Interviewer: The target is a helix-turn-helix conjugative transposon-like domain-containing protein from the Terrabacteria group.

Its sequence is: MDGQEKLLDYETIKAAVAGERWATEKVLAHYADYINELSTVEIRQANGKKKKVIDEDIRQRISLKLLEALPSFPLEQR

The starting antibody Fv, numbered sequentially along each chain, is: VH: EVQLVESGAEVKKPGASVKVSCKASGYTFTFAYMTWVRQAPGQGLEWMGWILVLASKPNYAQRLQGRVTMTTDTSTSTAYMELRSLRSDDTAVYYCARDPVRISVDSDDRIAPWGQGTLVTVSS VL: DIQMTQSPSSLSASVGDRVTITCRASQSVDDDLNWYQQKPGKAPKLLISAASSLQSGVPSRFSGSGSGTDFTLTISSLQPDDFATYYCQQERKTPETFGQGTKLEIK

Here is the predicted structure of the unmutated complex.
């Protein structure tokens, strides 16, 4: 997980596992840049140049996988 | 433009069930919470629950636990709220509302439309 | 559950008046507090999110302040279009409870 400059605290991960909205949003926000990077694809423009855009279907699938993985996250020092 | 259109008014007898639909257009359906709120005639707003559409994961008000089910159909961009074992004090207007998943602190991310409301009348 | 108490329950004011409505939470909700306007027969409309963030298209005469347990909605110069019922709502913990509402009547 390159680019993670801060760790999510124990309270946030625990609350996100319990399904609290504020915590779920914090987790998704924490990984937003990483999720967006993984979701970026190239498309060909009319002028022949390639452009990077976020594929929303990929972003949603990755976000769902992250949320499904939360119960397995190791809970660090409290 | 983001819009939520709810199903039509319903009249029910005590003990019956009602299922209200909420069809969304103009936004990414799955990256949002769909929230249900009801309002009895002349009364304030009561939060019923939400469903995180992406995960099909609901959270219900404890007062309604066991009587309510919230679901979605992503192929039709439609959310549903079913309330069972109806009582006369369930007479209310039922609203759906979209809450986008807030992955940014930018205030402009909060396009939060409400449906027009569905009157459900429970009469003995 | 977090209880949200609004004050006053109703008030009458004249066009041009400065109006404040308060909302108090039974425990801290940080800044996870919304304000809604509801006119008769219509769905609520979000005015302010995160205690103080004015929504797009909402007139600048509306403002919100506060954090923790005590919040205010202010209308700096009341207009005829502002006749409505106002609700606060916390989004910190489920159930995401509303205040009981404040009915604002224009004299």
């Amino acid at each position: 997980m390159d680019g993670q400059e801060k760790l999510l605290d124990y309270e946030t991960i625990k609350a996100a596992v319990a399904g609290e909205r504020w915590a779920t949003e914090k987790v998704l926000a924490h990984y937003a840049d990483y999720i967006n990077e993984l979701s970026t694809v190239e498309i060909r423009q009319a002028n022949g140049k390639k452009k990077k855009v976020i594929d929303e279907d990929i972003r949603q699938r990755i976000s769902l996988k992250l949320l499904e993985a939360l119960p397995s996250f190791p809970l660090e020092q409290r | 433009e983001v819009q939520l259109v709810e199903s039509g008014a319903e009249v029910k007898k005590p003990g019956a069930s009602v299922k209200v639909s909420c069809k969304a257009s103009g936004y990414t359906f799955t990256f949002a919470y769909m929230t249900w709120v009801r309002q009895a005639p002349g009364q304030g707003l009561e939060w019923m629950g939400w469903i995180l559409v992406l995960a099909s994961k609901p959270n219900y008000a404890q007062r309604l636990q066991g009587r309510v089910t919230m679901t979605t159909d992503t192929s039709t961009s439609t959310a549903y709220m079913e309330l069972r074992s109806l009582r006369s004090d369930d007479t209310a207007v039922y609203y759906c509302a979209r809450d986008p998943v807030r992955i940014s602190v930018d205030s402009d991310d909060r396009i939060a439309p409400w449906g027009q409301g569905t009157l459900v009348t429970v009469s003995s | 559950d977090i209880q949200m108490t609004q004050s006053p329950s109703s008030l009458s004011a004249s066009v041009g008046d400065r109006v404040t409505i308060t909302c108090r939470a039974s425990q801290s909700v940080d800044d996870d507090l919304n304000w809604y306007q509801q006119k008769p027969g219509k769905a609520p409309k979000l005015l302010i999110s995160a205690a103080s963030s004015l929504q797009s298209g909402v007139p600048s005469r509306f403002s919100g302040s506060g954090s923790g347990t005590d919040f205010t909605l202010t209308i700096s110069s009341l207009q005829p279009d502002d006749f409505a019922t106002y609700y606060c709502q916390q989004e910190r913990k489920t159930p995401e409870t509303f205040g009981q509402g404040t009915k604002l009547e224009i004299k």

Designer: Every structure and outcome here is a computer prediction, with nothing measured in a lab.

Interviewer: The first step is L:D32H+L:E91F, with L: marking the light chain, H: the heavy chain and no prefix the target. Stronger binder, weaker binder or no change?

Designer: L:D32 has no steady contact, and L:E91 forms a salt bridge with R21. The prediction is a stronger binder, which becomes the running best. L:H32 now rests against W22, and L:F91 against R21 and W22. Elsewhere, L:R92 gains a backbone hydrogen bond to W22, and H:F31 reaches R59 and S63. Rings probably suit the tryptophan's broad face better than acids do, though neither mutation can take the credit alone.

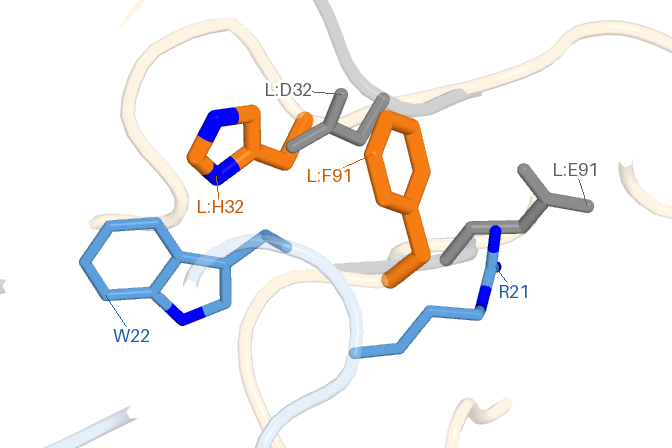
L:D32H and L:E91F beside R21 and W22, with old side chains gray, new ones orange and target residues blue. Dashes in these pictures mark polar contacts in a single prediction; the description keeps to bonds found in a majority of the models.

Interviewer: Is H:Y33M+H:D99E+L:H32Y bad news for binding?

Designer: H:Y33 and H:D99 lie against R21, and L:H32 against W22. Yes, predicted binding suffers badly. The variant has no reliable placement on the target, so its contacts are unknown. Reshaping both neighbours of R21 may spoil the fit around that arginine.

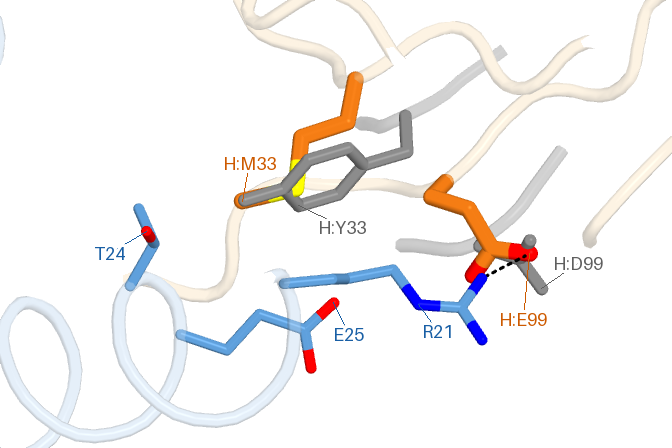
H:Y33M and H:D99E with R21, T24 and E25.

Interviewer: Does H:V101K+L:H32M outperform the running best?

Designer: H:V101 touches E25 and L28, while L:H32 touches W22. No, it is predicted to underperform by far, with no dependable binding position. Lysine might seem a partner for E25, but its charge may be unwelcome beside the hydrophobic L28. The methionine could also contribute.

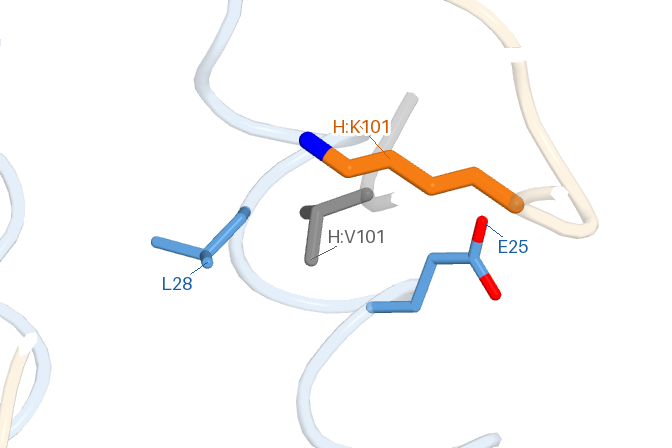
H:V101K near E25 and L28, with the variant laid onto the earlier pose.

Interviewer: Where does H:Y33A+L:H32F fall: stronger, weaker or unchanged?

Designer: H:Y33 leans on R21, and L:H32 on W22. Much weaker, by prediction, and no convincing complex emerges. Alanine removes the ring beside R21, a plausible cost, though I cannot separate it from the light-chain mutation.

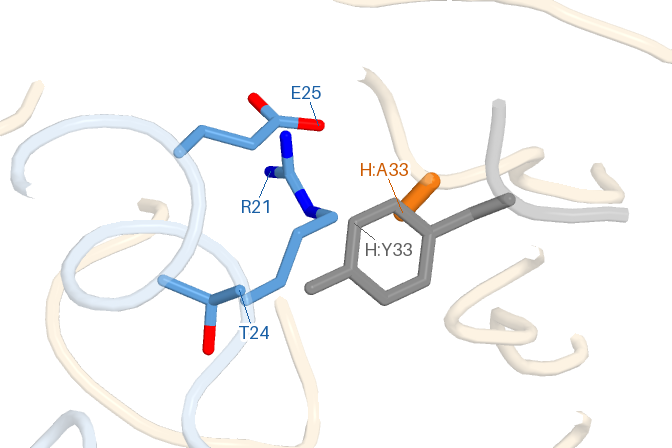
H:Y33A with R21, T24 and E25.

Interviewer: Does H:A55L+H:S104T hurt binding?

Designer: H:A55, in the second heavy-chain loop, only grazes L64, and H:S104, in the third, has no lasting contact. Yes, predicted binding drops. The antibody shifts, leaving H:L55 without a steady partner and H:T104 just brushing N36 and R59. New contacts form with L64, E68 and E20, but H:T30 leaves Q60, H:F31 leaves R59 and H:W50 leaves R21. The added bulk may not fit the earlier arrangement.

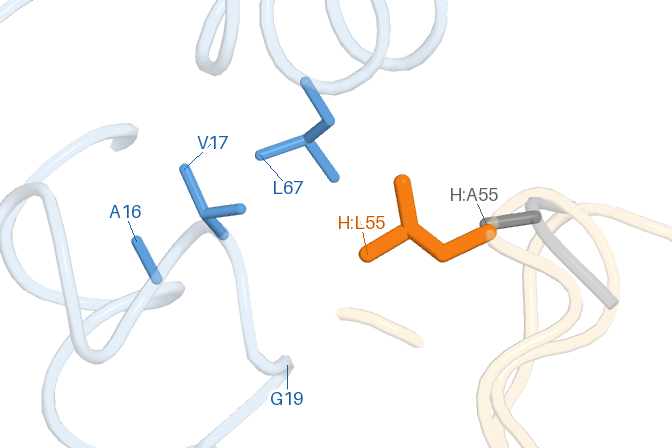
H:A55L near A16, V17, G19 and L67, with the old binder laid onto the new pose.

Interviewer: Does H:K57Q+H:P100Q+H:I103M beat the running best?

Designer: H:K57 skims G19, H:P100 skims E25, and H:I103 sits against A32. Yes, it is predicted to bind better, and all three mutations carry forward. H:Q57 has no steady contact, H:Q100 still skims E25, and H:M103 stays on A32. Flexible methionine may fit that helix surface more comfortably, but these contacts don't explain the gain.

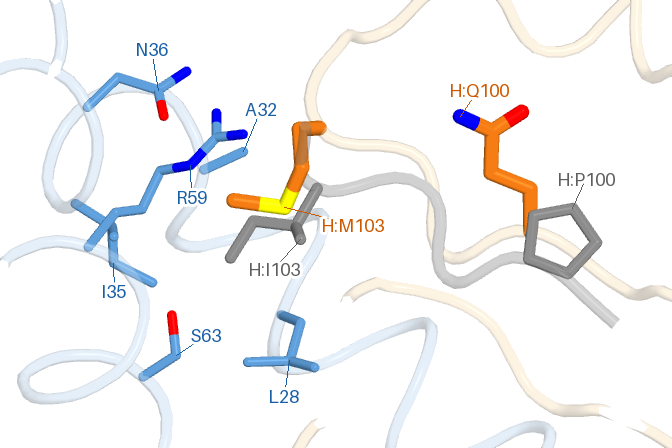
H:I103M and H:P100Q with L28, A32, I35, N36, R59 and S63.

Interviewer: How would you sort H:F31Y+L:R92L: stronger, weaker or no change?

Designer: H:F31, in the first heavy-chain loop, lies across R59, Q60 and S63. L:R92 forms a salt bridge with E11 and meets W22 through packing and a backbone hydrogen bond. The prediction is far weaker. H:Y31 hydrogen-bonds to S63 and the R59 backbone, while L:L92 keeps only the W22 packing. Losing the arginine's polar contacts may be costly, and the new hydroxyl's bonds may not repay its removal from water.

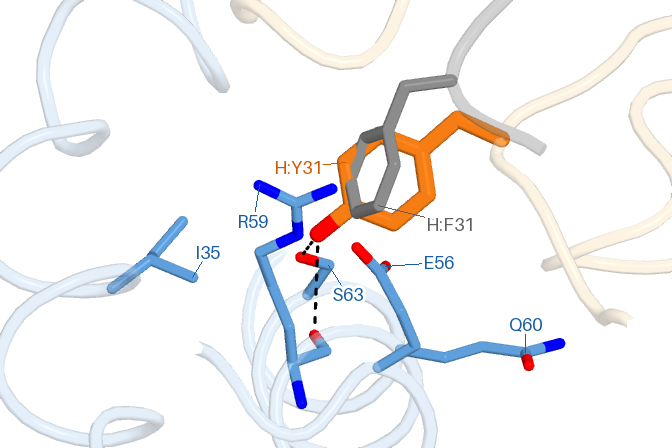
H:F31Y among I35, E56, R59, Q60 and S63.

Interviewer: Is H:L54I+L:F91Y bad news?

Designer: H:L54 nestles against Q60, S63 and L64, and L:F91 against W22. Yes, modelled binding falls sharply, leaving no trustworthy pose to inspect. Both mutations look conservative, but isoleucine branches closer to the backbone and tyrosine adds a polar tip. Either could upset a close fit.

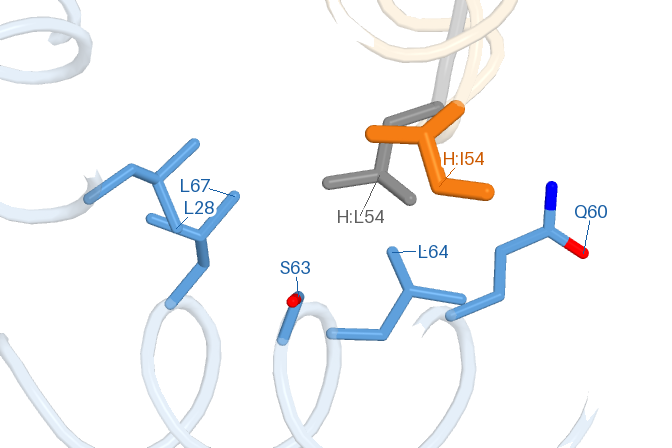
H:L54I near Q60, S63 and L64, with the variant laid onto the earlier pose.

Interviewer: Does H:R110G+L:H32I outperform the running best?

Designer: H:R110 makes no consistent contact, and L:H32 touches W22. No, they are predicted to perform about alike, so the running best stays. L:I32 also packs against W22, and L:T94 gains a hydrogen bond to E20. This suggests that a side chain without a ring can also cover this part of W22.

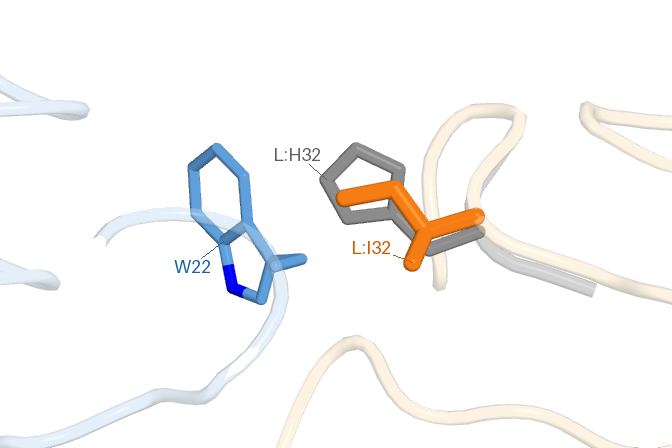
L:H32I beside W22.

Interviewer: Is H:F31Y+L:T94V stronger, weaker or the same?

Designer: H:F31 covers R59, Q60 and S63, and L:T94 has a backbone hydrogen bond to E20. Predicted binding is much weaker. L:V94 keeps that bond, and H:Y31 hydrogen-bonds to R59 and the Q60 backbone, while H:Y33 loses touch with E25. Suspicion falls on H:F31Y, which again accompanies a large loss despite adding hydrogen bonds.

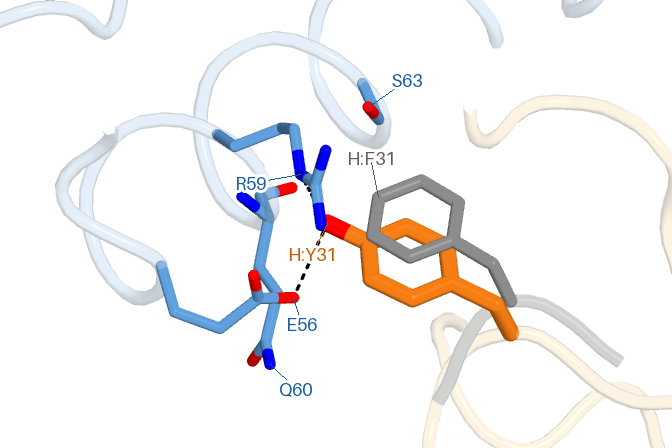
H:F31Y with E56, R59, Q60 and S63.

Interviewer: Does binding suffer with H:L54S+H:D99S?

Designer: H:L54 contacts Q60, S63 and L64. H:D99 packs against R21 and forms a salt bridge with it, though it also sits near the like-charged E25. Yes, computed binding suffers greatly. H:S54 scarcely reaches L64, and H:S99 offers R21 only a hydrogen bond. H:W50 and H:R102 gain contacts, but H:V101 leaves L28, H:M103 leaves A32 and L:R92 loses its bridge to E11. The serines probably give up too much packing and charge pairing.

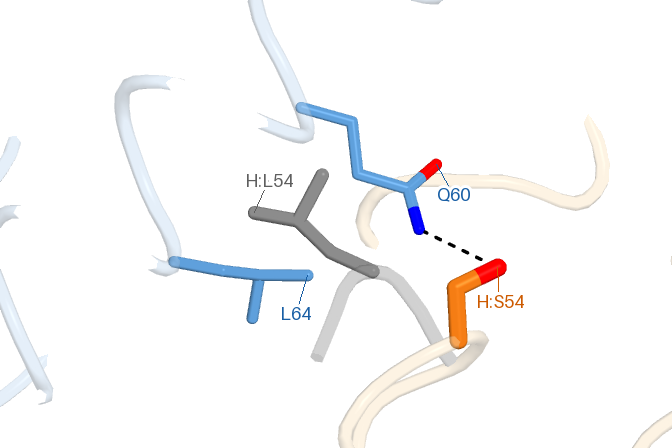
H:L54S near Q60 and L64, with the old binder laid onto the new pose.

Interviewer: Does H:L54R+L:F91L do better than the running best?

Designer: H:L54 rests on the helix bearing Q60, S63 and L64, and L:F91 on W22. No, it is predicted to do far worse, and it cannot be placed with confidence. A long, charged arginine may suit the leucine's spot poorly, and losing the ring at W22 may add to the cost.

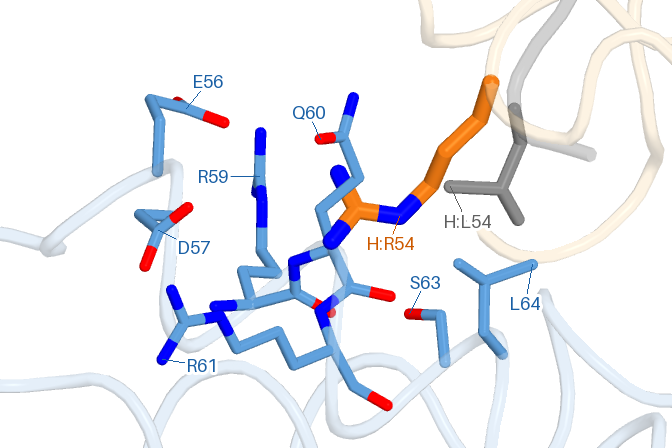
H:L54R along the target stretch from E56 to L64, with the variant laid onto the earlier pose.

Interviewer: Which is H:F31Y+H:L54M: stronger, weaker or unchanged?

Designer: Both original residues touch Q60 and S63, with H:F31 also on R59 and H:L54 on L64. Far weaker, the prediction says. H:Y31 holds only S63, with a hydrogen bond, and H:M54 keeps Q60 and S63 but misses L64. The bridge from L:R92 to E11 also goes. Thinner coverage of this helix is a likely cause.

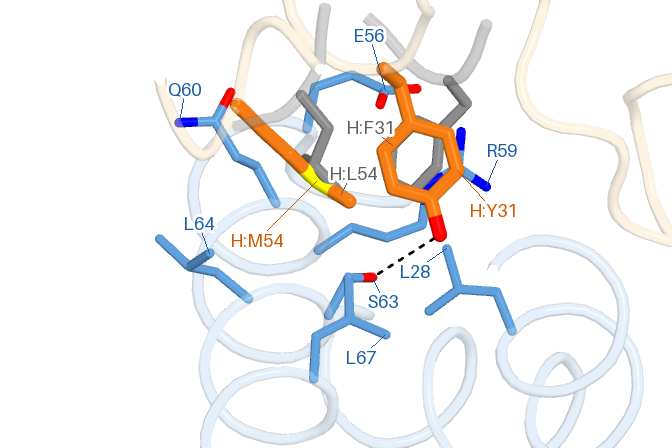
H:L54M and H:F31Y with L28, R59, Q60, S63 and L64.

Interviewer: Is H:T28S+H:V101L bad news for binding?

Designer: H:T28 only brushes R59, and H:V101 sits against E25 and L28. No, good news: predicted binding rises, and this becomes the running best. H:S28 has no steady contact, and H:L101 keeps the valine's partners, although H:Y33 loses E25. The longer leucine may fill the space by L28 more fully, but the contacts don't settle which mutation helps.

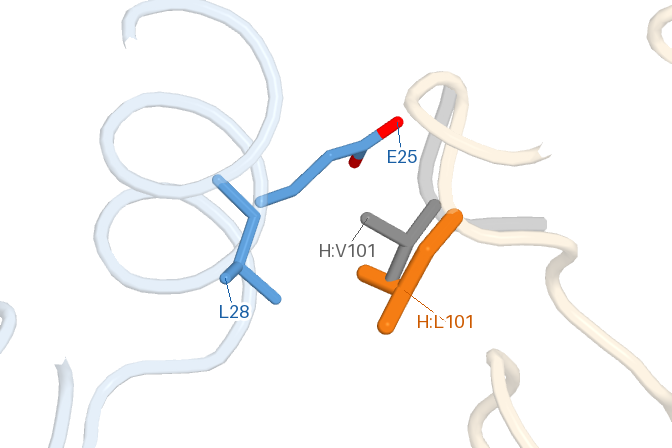
H:V101L beside E25 and L28.

Interviewer: Does H:L54S+L:D30E outperform the running best?

Designer: H:L54 lies against Q60, S63 and L64, and L:D30 is near E11, another negative charge. No, it is predicted to fall far short, with no credible pose. Serine probably removes useful hydrophobic packing, while glutamate retains the charge that could repel E11.

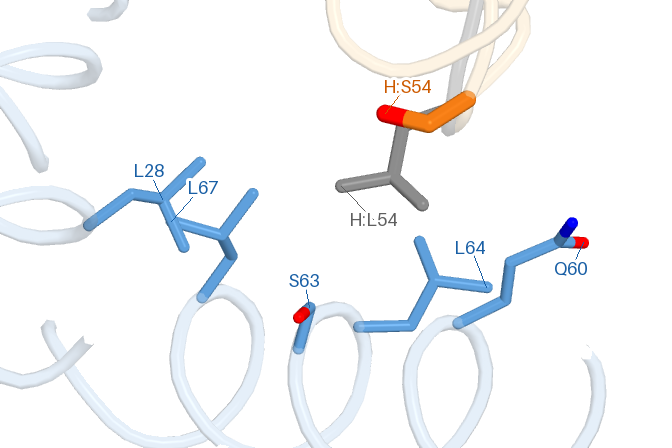
H:L54S near Q60, S63 and L64, with the variant laid onto the earlier pose.

Interviewer: Which design is best overall?

Designer: The one carrying H:T28S+H:K57Q+H:P100Q+H:V101L+H:I103M+L:D32H+L:E91F. It is predicted to bind far better than the start, with moderate confidence in the modelled interface.

Its sequence is: VH: EVQLVESGAEVKKPGASVKVSCKASGYSFTFAYMTWVRQAPGQGLEWMGWILVLASQPNYAQRLQGRVTMTTDTSTSTAYMELRSLRSDDTAVYYCARDQLRMSVDSDDRIAPWGQGTLVTVSS VL: DIQMTQSPSSLSASVGDRVTITCRASQSVDDHLNWYQQKPGKAPKLLISAASSLQSGVPSRFSGSGSGTDFTLTISSLQPDDFATYYCQQFRKTPETFGQGTKLEIK

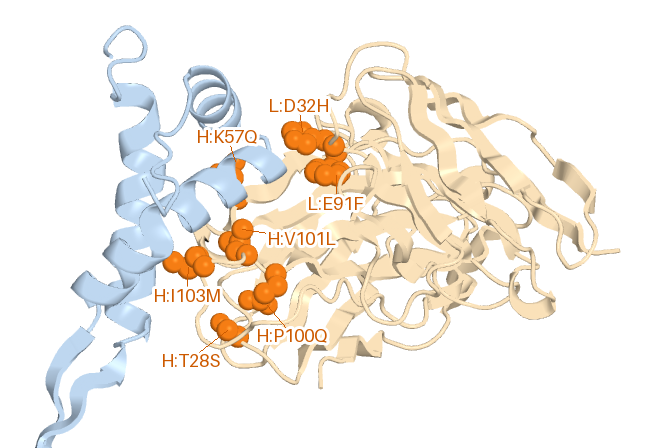
The whole final complex, with the target pale blue, the binder pale orange and side chains that differ from the start as orange spheres.

Interviewer: What does this target want from a binder?

Designer: No mutation is tried alone, so each preference is an inference. Around W22, the predictions favor packing surfaces over acids: L:F91 together with L:H32, where isoleucine also seems tolerated. L:R92 adds to that cover and pairs with E11. At R21, they favor the rings of H:Y33 and H:W50, backed by salt bridges from H:D99 and L:E96.

Along L28, A32 and I35, they favor the fairly long hydrophobic side chains of H:L101 and H:M103, with H:R102 pairing with nearby E25. On the helix stretch from R59 to L64, they favor keeping the nonpolar H:F31 and H:L54, since every variant altering either fares far worse.

They argue against a hydroxyl on H:F31, lysine in place of H:L101, replacing H:Y33 or H:D99, and enlarging H:A55 and H:S104 together. Overall, the predictions favor close nonpolar packing with the charge pairs around it kept, and extra hydrogen bonds do not appear to make up for disturbing either.